The binder covers a mostly helical surface of an HK97 gp10 family phage protein from Streptosporangiaceae. The surface comprises the target's N-terminal helical stretch, rich in alanine, valine and leucine, a helix near its C-terminus, and a loop carrying charged side chains. All structures and binding changes here are computed predictions, not measurements.

Target sequence: MADVQVGALVVALEGYGRRASDGARAAADVMALASEREIKTTLRTYTHSKGTLTPSPPGSPPALVSGGLRRSVKARRPRQTGAARWEAHTAPSIEYSRIQELGGWTGRGHLSYLPPRPYVGPSHIRLMASGELERQARAAFAAKVGLT

Starting minibinder, 72 residues: QSSSWDEYIAALQKNADRLKARDDPESQTAAAKIDQFMEEARELAENPDRPTRIAANLFLSGLPEIVEKFEQ

Co-folded model of the target and the binder:
Amino acid sequence: MADVQVGALVVALEGYGRRASDGARAAADVMALASEREIKTTLRTYTHSKGTLTPSPPGSPPALVSGGLRRSVKARRPRQTGAARWEAHTAPSIEYSRIQELGGWTGRGHLSYLPPRPYVGPSHIRLMASGELERQARAAFAAKVGLT
Amino acid sequence: QSSSWDEYIAALQKNADRLKARDDPESQTAAAKIDQFMEEARELAENPDRPTRIAANLFLSGLPEIVEKFEQ
Repeated sequence: MADVQVGALVVALEGYGRRASDGARAAADVMALASEREIKTTLRTYTHSKGTLTPSPPGSPPALVSGGLRRSVKARRPRQTGAARWEAHTAPSIEYSRIQELGGWTGRGHLSYLPPRPYVGPSHIRLMASGELERQARAAFAAKVGLT
Repeated sequence: QSSSWDEYIAALQKNADRLKARDDPESQTAAAKIDQFMEEARELAENPDRPTRIAANLFLSGLPEIVEKFEQ
């Protein structure tokens, strides 16, 4: 390479590093937002009247009654975990949300069994299988780094 | 998809090696930047989390175009 061309390459690589970090942040953000939307859609699978005592079938998502679990699902702001690495999380914030996903023993002395009613895991599986998560992440990244 | 990844890495390694063979400081700096980006992408790709592996592929996908603008 000519010396002038190499100097321009160094500048371009430095610029790419800055834009790539911004792009990774944007990609993490849209992936978290896409996850929030998909999880909220999954939580509409079963809708029960207020006061209904019958839960959704085991293995199916929790029934939508008051909407508290669904409204608690939030995409969190991306956090930087490396020079060009950003991570974001989407999760419900209600205390009982984890036992709905995983199941487990509950009640006094942990004597009652609650079967799993997953909603986060299946939502991510559908997003990955559809390619929608990758498509949105790629578009957000490309916009920041100037790729077409 | 390992073939696209392998192609990106091979092209970038070839370019970094050509730059390292030069004596000038700017070529050494450019090679070091390419090496750094490859290492960062490798660290991301070793993560079992699939969104992190998607990010690694996206990060690498932009580098060959930048380097190709300056190849002779």

Mutations are always in the binder, and each variant is built on and compared with the baseline, the best design so far. The starting design has no reliably placed binding pose.

## Variant 1: S27G

S27 lies in the binder's second helix, with no contacts that can be assigned. With S27G in place, the target is predicted to be engaged about as well as by the baseline. The pose stays uncertain, and serine is retained.

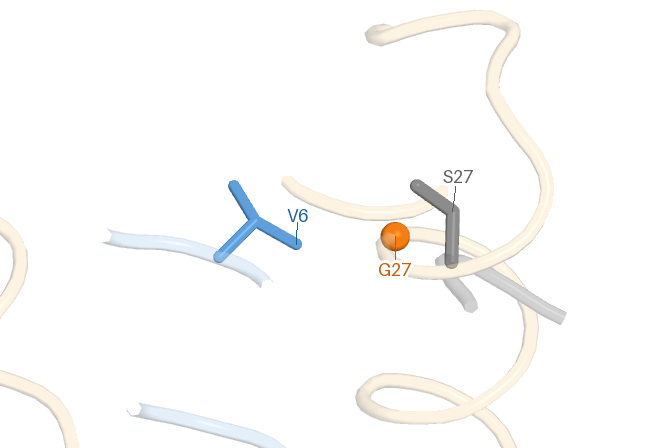
S27G near target V6, with the old side chain in gray, the new one in orange and target residues in blue. Dashes in these pictures mark polar contacts in a single prediction; the discussion ignores those that don't recur across predictions.

## Variant 2: L19W/R22L

L19 is in the first helix and R22 in the following loop, neither with known partners. The pair, when placed in the baseline, shifts predicted binding unfavorably and is dropped. No dependable pose shows whether the added bulk or the lost charge matters.

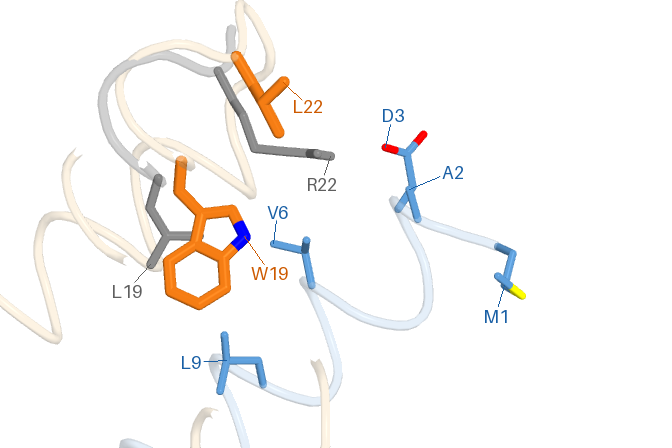
L19W/R22L with target M1, A2, D3, V6 and L9.

## Variant 3: I34R

I34, in the second helix, has no established contacts. The predicted effect of I34R on binding is a reduction, so isoleucine stays. The placement remains unresolved, though arginine may fit poorly where a compact nonpolar side chain sat.

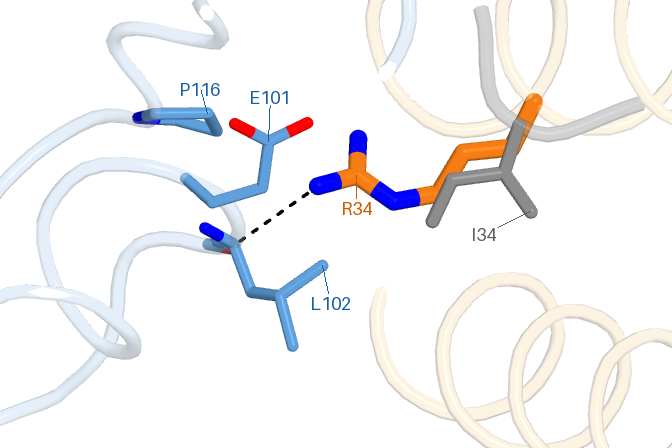
I34R with target E101, L102 and P116, the old binder overlaid on the new pose.

## Variant 4: Q72S

Q72 ends the binder, and its partners are unknown. The modelled grip of the Q72S variant neither tightens nor loosens. Shortening this polar side chain leaves the pose unsettled and is not adopted.

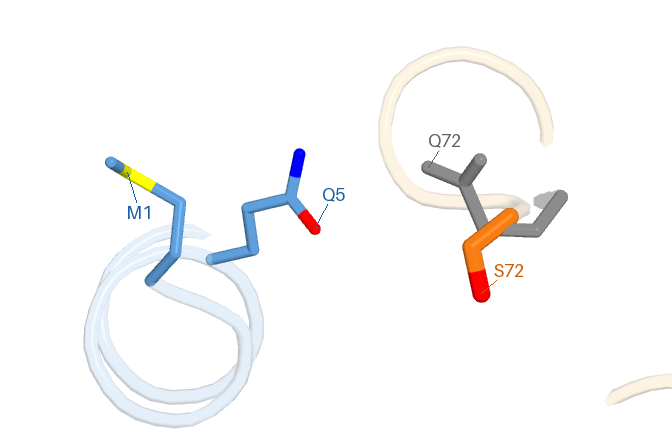
Q72S near target M1 and Q5.

## Variant 5: I34F

I34, still without assigned contacts, becomes aromatic. The I34F form is predicted to grip the target less tightly and is discarded. No trustworthy pose emerges, but since arginine also fares worse, this position may prefer isoleucine's size and shape to a larger side chain.

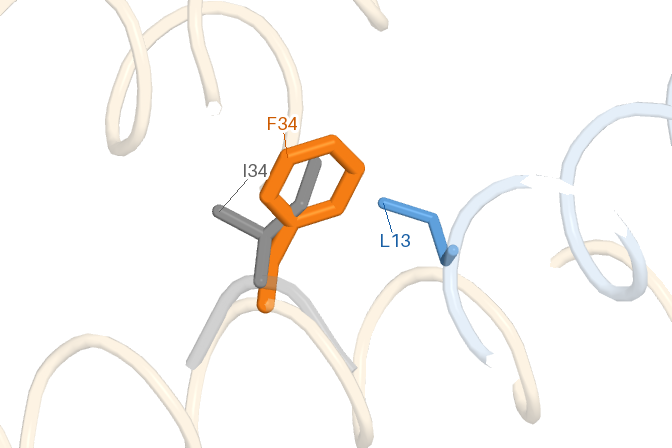
I34F beside target L13.

## Variant 6: K33S

Neighboring K33 also has no defined partners. With K33S in place, predicted engagement is worse than the baseline's, and lysine remains. Serine lacks lysine's long hydrocarbon stem, which could matter, though the pose is too uncertain to tell.

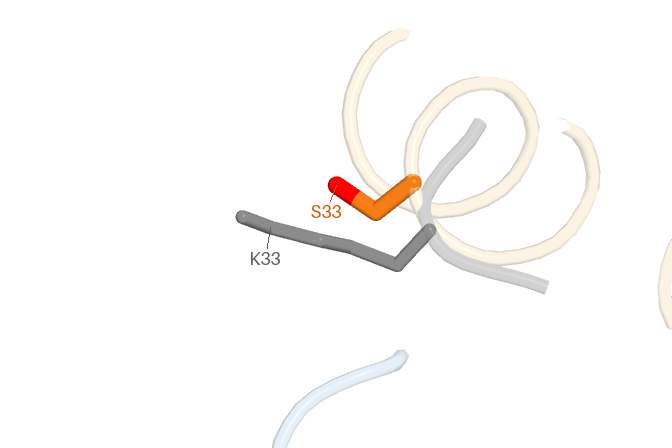
K33S with the old binder overlaid on the new pose and no target residue close enough to draw.

## Variant 7: A30S

A30 sits a turn earlier in the second helix, its contacts undetermined. A30S shifts computed binding unfavorably and is left out. There is no firm pose to explain this, although serine is more polar and less favorable to helices than alanine.

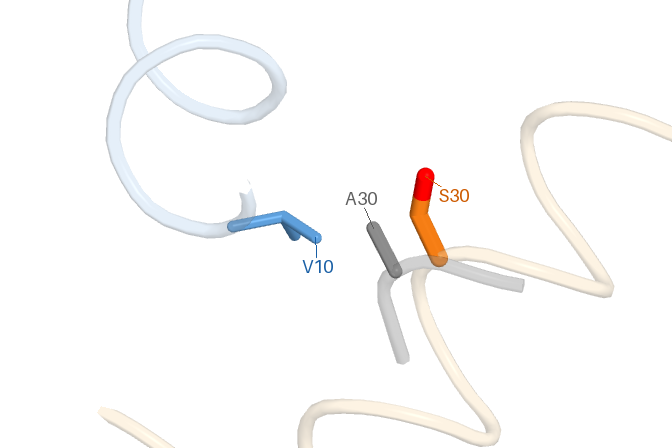
A30S near target V10, the old binder overlaid on the new pose.

## Variant 8: T29L

T29, in the same helix, has no dependable contacts. The predicted effect of T29L on binding is neutral. The larger, nonpolar side chain does not settle the pose, and the starting design remains the baseline.

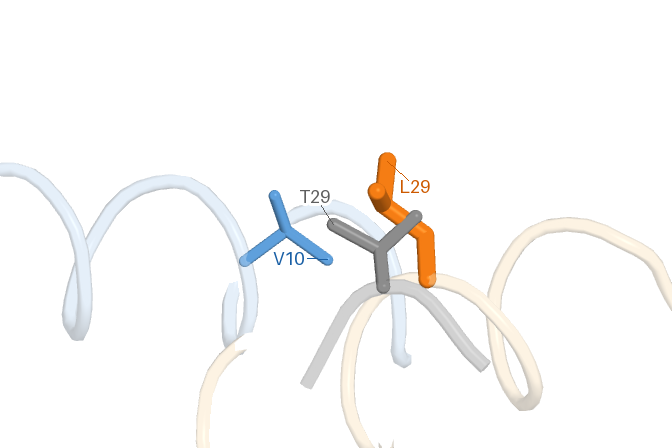
T29L beside target V10.

## Variant 9: P51S/F59I

P51 and F59 belong to the third helix, with no partners assigned. The modelled grip of the P51S/F59I variant loosens, and neither mutation is kept. With the pose unresolved, the losses of a rigid proline and an aromatic ring cannot be weighed separately.

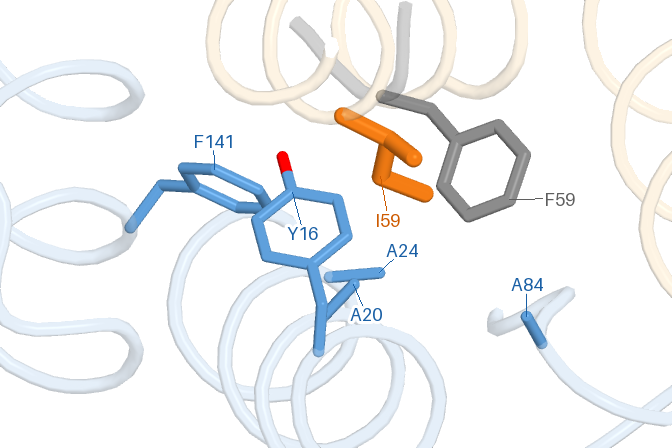
F59I with target Y16, A20, A24, A84 and F141.

## Variant 10: E26N

E26 is an acidic residue early in the second helix, without known contacts. The E26N form is predicted to grip the target more tightly and becomes the baseline. A credible pose now appears, with binder N26 resting against target V6 and G7. Removing a negative charge near target D3 may relieve repulsion, and the shorter amide may fit better against the helix.

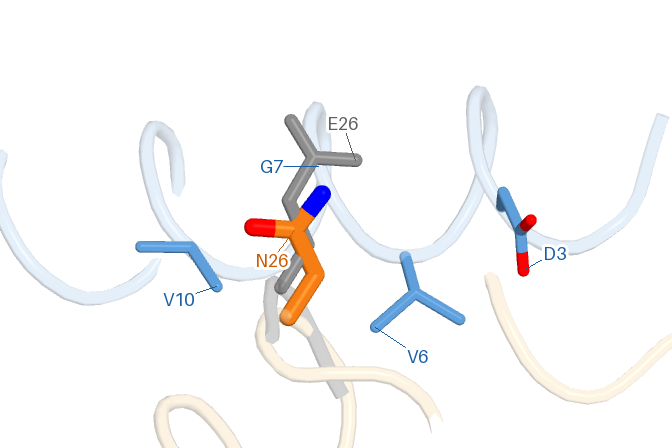
E26N with target D3, V6, G7 and V10.

## Variant 11: N47S

N47, in the loop between the second and third helices, only grazes target R85. With N47S in place, the target is predicted to be engaged better, and the mutation is carried forward.

Binder S47 hydrogen-bonds to target R85, probably because the short side chain places its hydroxyl within reach. Elsewhere, binder R22 bonds to the backbone of target M1 and binder I66 meets target A12, while binder I54 and F59 leave target M128 and A84, respectively.

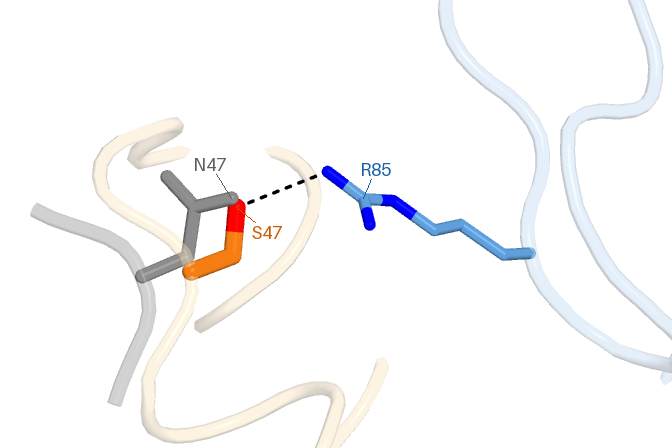
N47S beside target R85.

## Variant 12: K33I

K33 now lies against target L13 and E14. K33I, when placed in the baseline, shifts predicted binding favorably and is kept.

Binder I33 touches only L13. Given the earlier result with serine, the position seems to want nonpolar bulk more than charge. Binder R50 and P51 also reach target E134, and binder F59 reaches target F141. Binder R22 loses its bond to target M1, and binder R50 leaves target M128.

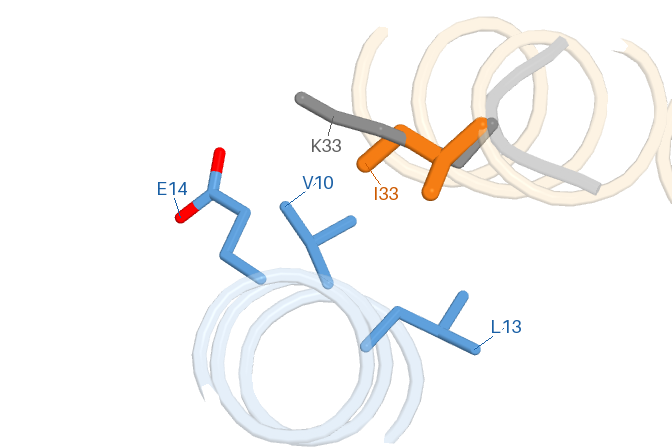
K33I with target V10, L13 and E14.

## Variant 13: R22I

Loop residue R22 brushes target A2, D3 and V6. The computed effect of R22I on binding is neutral, so the baseline stands. Binder I22 makes no lasting contact, while binder L19 picks up target M1. The arginine appears dispensable here, which hints, without proving, that L19W caused the drop with L19W/R22L.

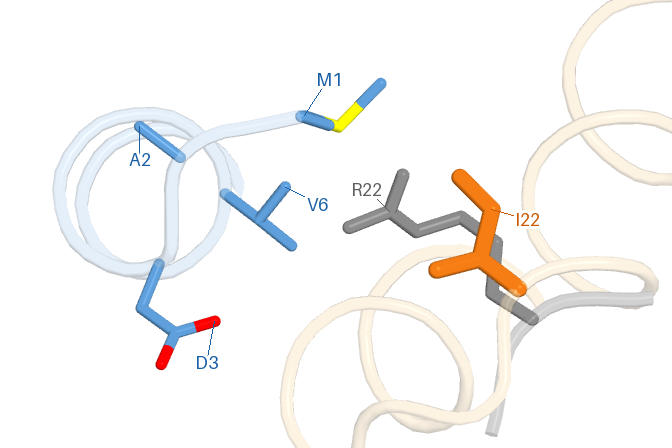
R22I with target M1, A2, D3 and V6.

## Variant 14: A55I/K69R

In the third helix, A55 contacts target F141, and K69 has no persistent partner. The predicted grip of the A55I/K69R variant tightens, and both mutations enter the baseline.

Binder I55 sits against target A24, A28 and M31, while binder R69 stays out of steady contact. Isoleucine plausibly fills space over the small alanines, but neither mutation is tested alone. Nearby, binder I54 trades target R138 for M31 and L133, binder R50 regains target M128, and both R50 and P51 leave target E134.

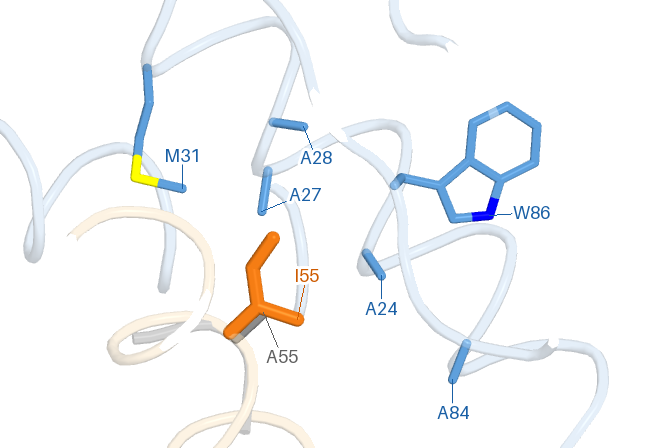
A55I with target A24, A27, A28, M31, A84 and W86, the old binder overlaid on the new pose.

## Variant 15: Q1S

Q1, the binder's first residue, makes no consistent target contact. The Q1S form is expected to grip just as tightly and is not adopted. Serine also finds no partner, as fits a terminus outside the interface.

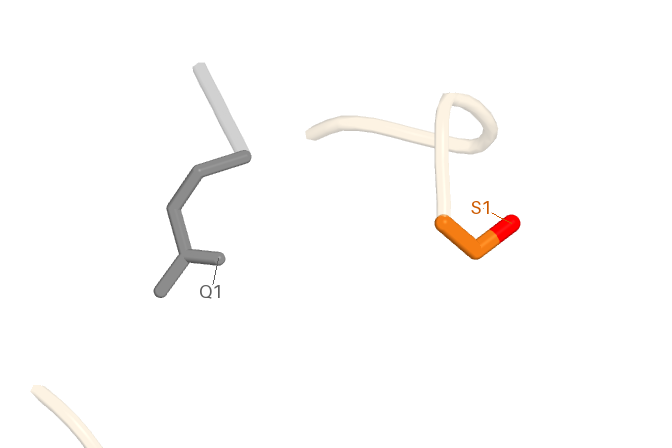
Q1S with the old binder overlaid on the new pose and no target residue near enough to show.

## Variant 16: L44M

L44, late in the second helix, leans on target R85. With L44M in place, predicted engagement improves, giving a new baseline.

Binder M44 keeps that contact. Binder E40 now hydrogen-bonds to the backbone of target A83 and A84, and binder F59 returns to A84. The flexible, unbranched methionine may let the helix settle more snugly against this target loop.

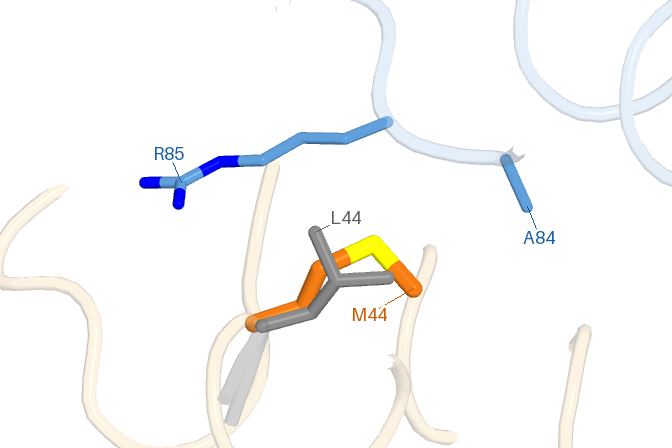
L44M with target A84 and R85.

## Variant 17: F70M

F70, late in the third helix, covers target Q5, A8, L9 and A12. F70M leaves predicted binding about where it was, and phenylalanine stays.

Binder M70 retains only L9. Binder I33 gains target E14, but binder L19 leaves target L9 and binder N26 loses a hydrogen bond to the backbone of target D3. The contacts do not explain why these losses are tolerated.

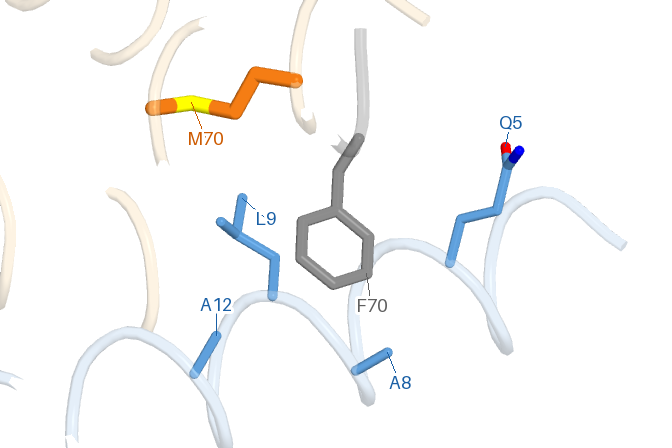
F70M with target Q5, A8, L9 and A12.

## Variant 18: T52N

T52, early in the third helix, lightly touches target R85 and E87. The predicted effect of T52N on binding is a reduction, and threonine is retained.

Binder N52 presses against target E87 and hydrogen-bonds to it, but binder E40 loses its bond to the backbone of target A84. The new, probably exposed bond may not compensate for disturbing the fit along the loop.

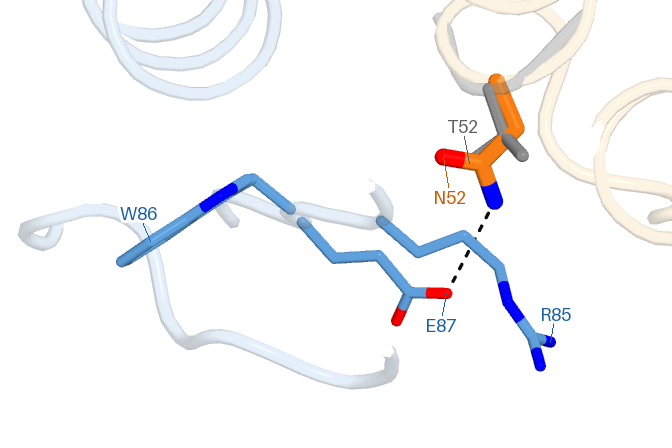
T52N with target R85, W86 and E87.

## What the target wants

The best design carries E26N/K33I/L44M/N47S/A55I/K69R. It has a confidently modelled interface and is predicted to bind far better than the start.

Final sequence: QSSSWDEYIAALQKNADRLKARDDPNSQTAAAIIDQFMEEAREMAESPDRPTRIIANLFLSGLPEIVERFEQ

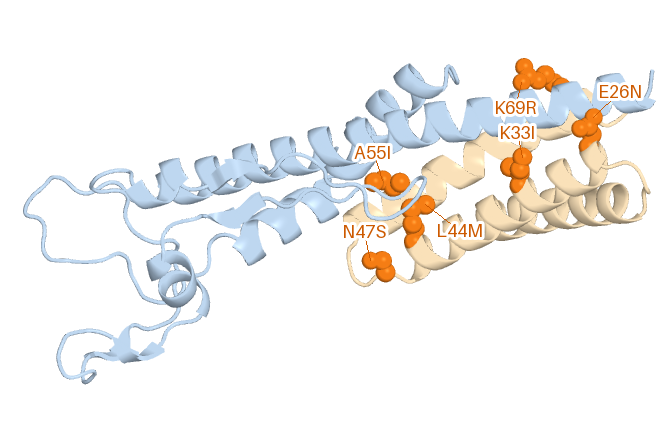
The final complex, with the target pale blue, the binder pale orange and side chains that differ from the start as orange spheres.

The predictions favor a largely nonpolar face along the target's N-terminal helical stretch. Binder L19 and A30 meet target L9, binder I33, I34 and F37 surround target L13, and binder F59, L63 and I66 gather on target Y16. Binder I54, I55 and L58 extend this face across target M31, L133 and F141. Isoleucine is favored at binder positions 33 and 34, and probably at 55, where it arrived alongside K69R. Position 70 accepts phenylalanine or methionine.

At the edges, the predictions favor neutral asparagine at binder position 26, beside target D3. Along the target loop, they favor methionine at 44 and serine at 47 near target R85, with binder E40 bonding to the backbone of target A83 and A84.

The choices to avoid, by prediction, are glutamate at binder position 26, serine at 30 or 33, arginine or phenylalanine at 34, asparagine at 52, and the pairs L19W/R22L and P51S/F59I. The single mutations tried at the binder's termini and at positions 22, 27 and 29 make little computed difference.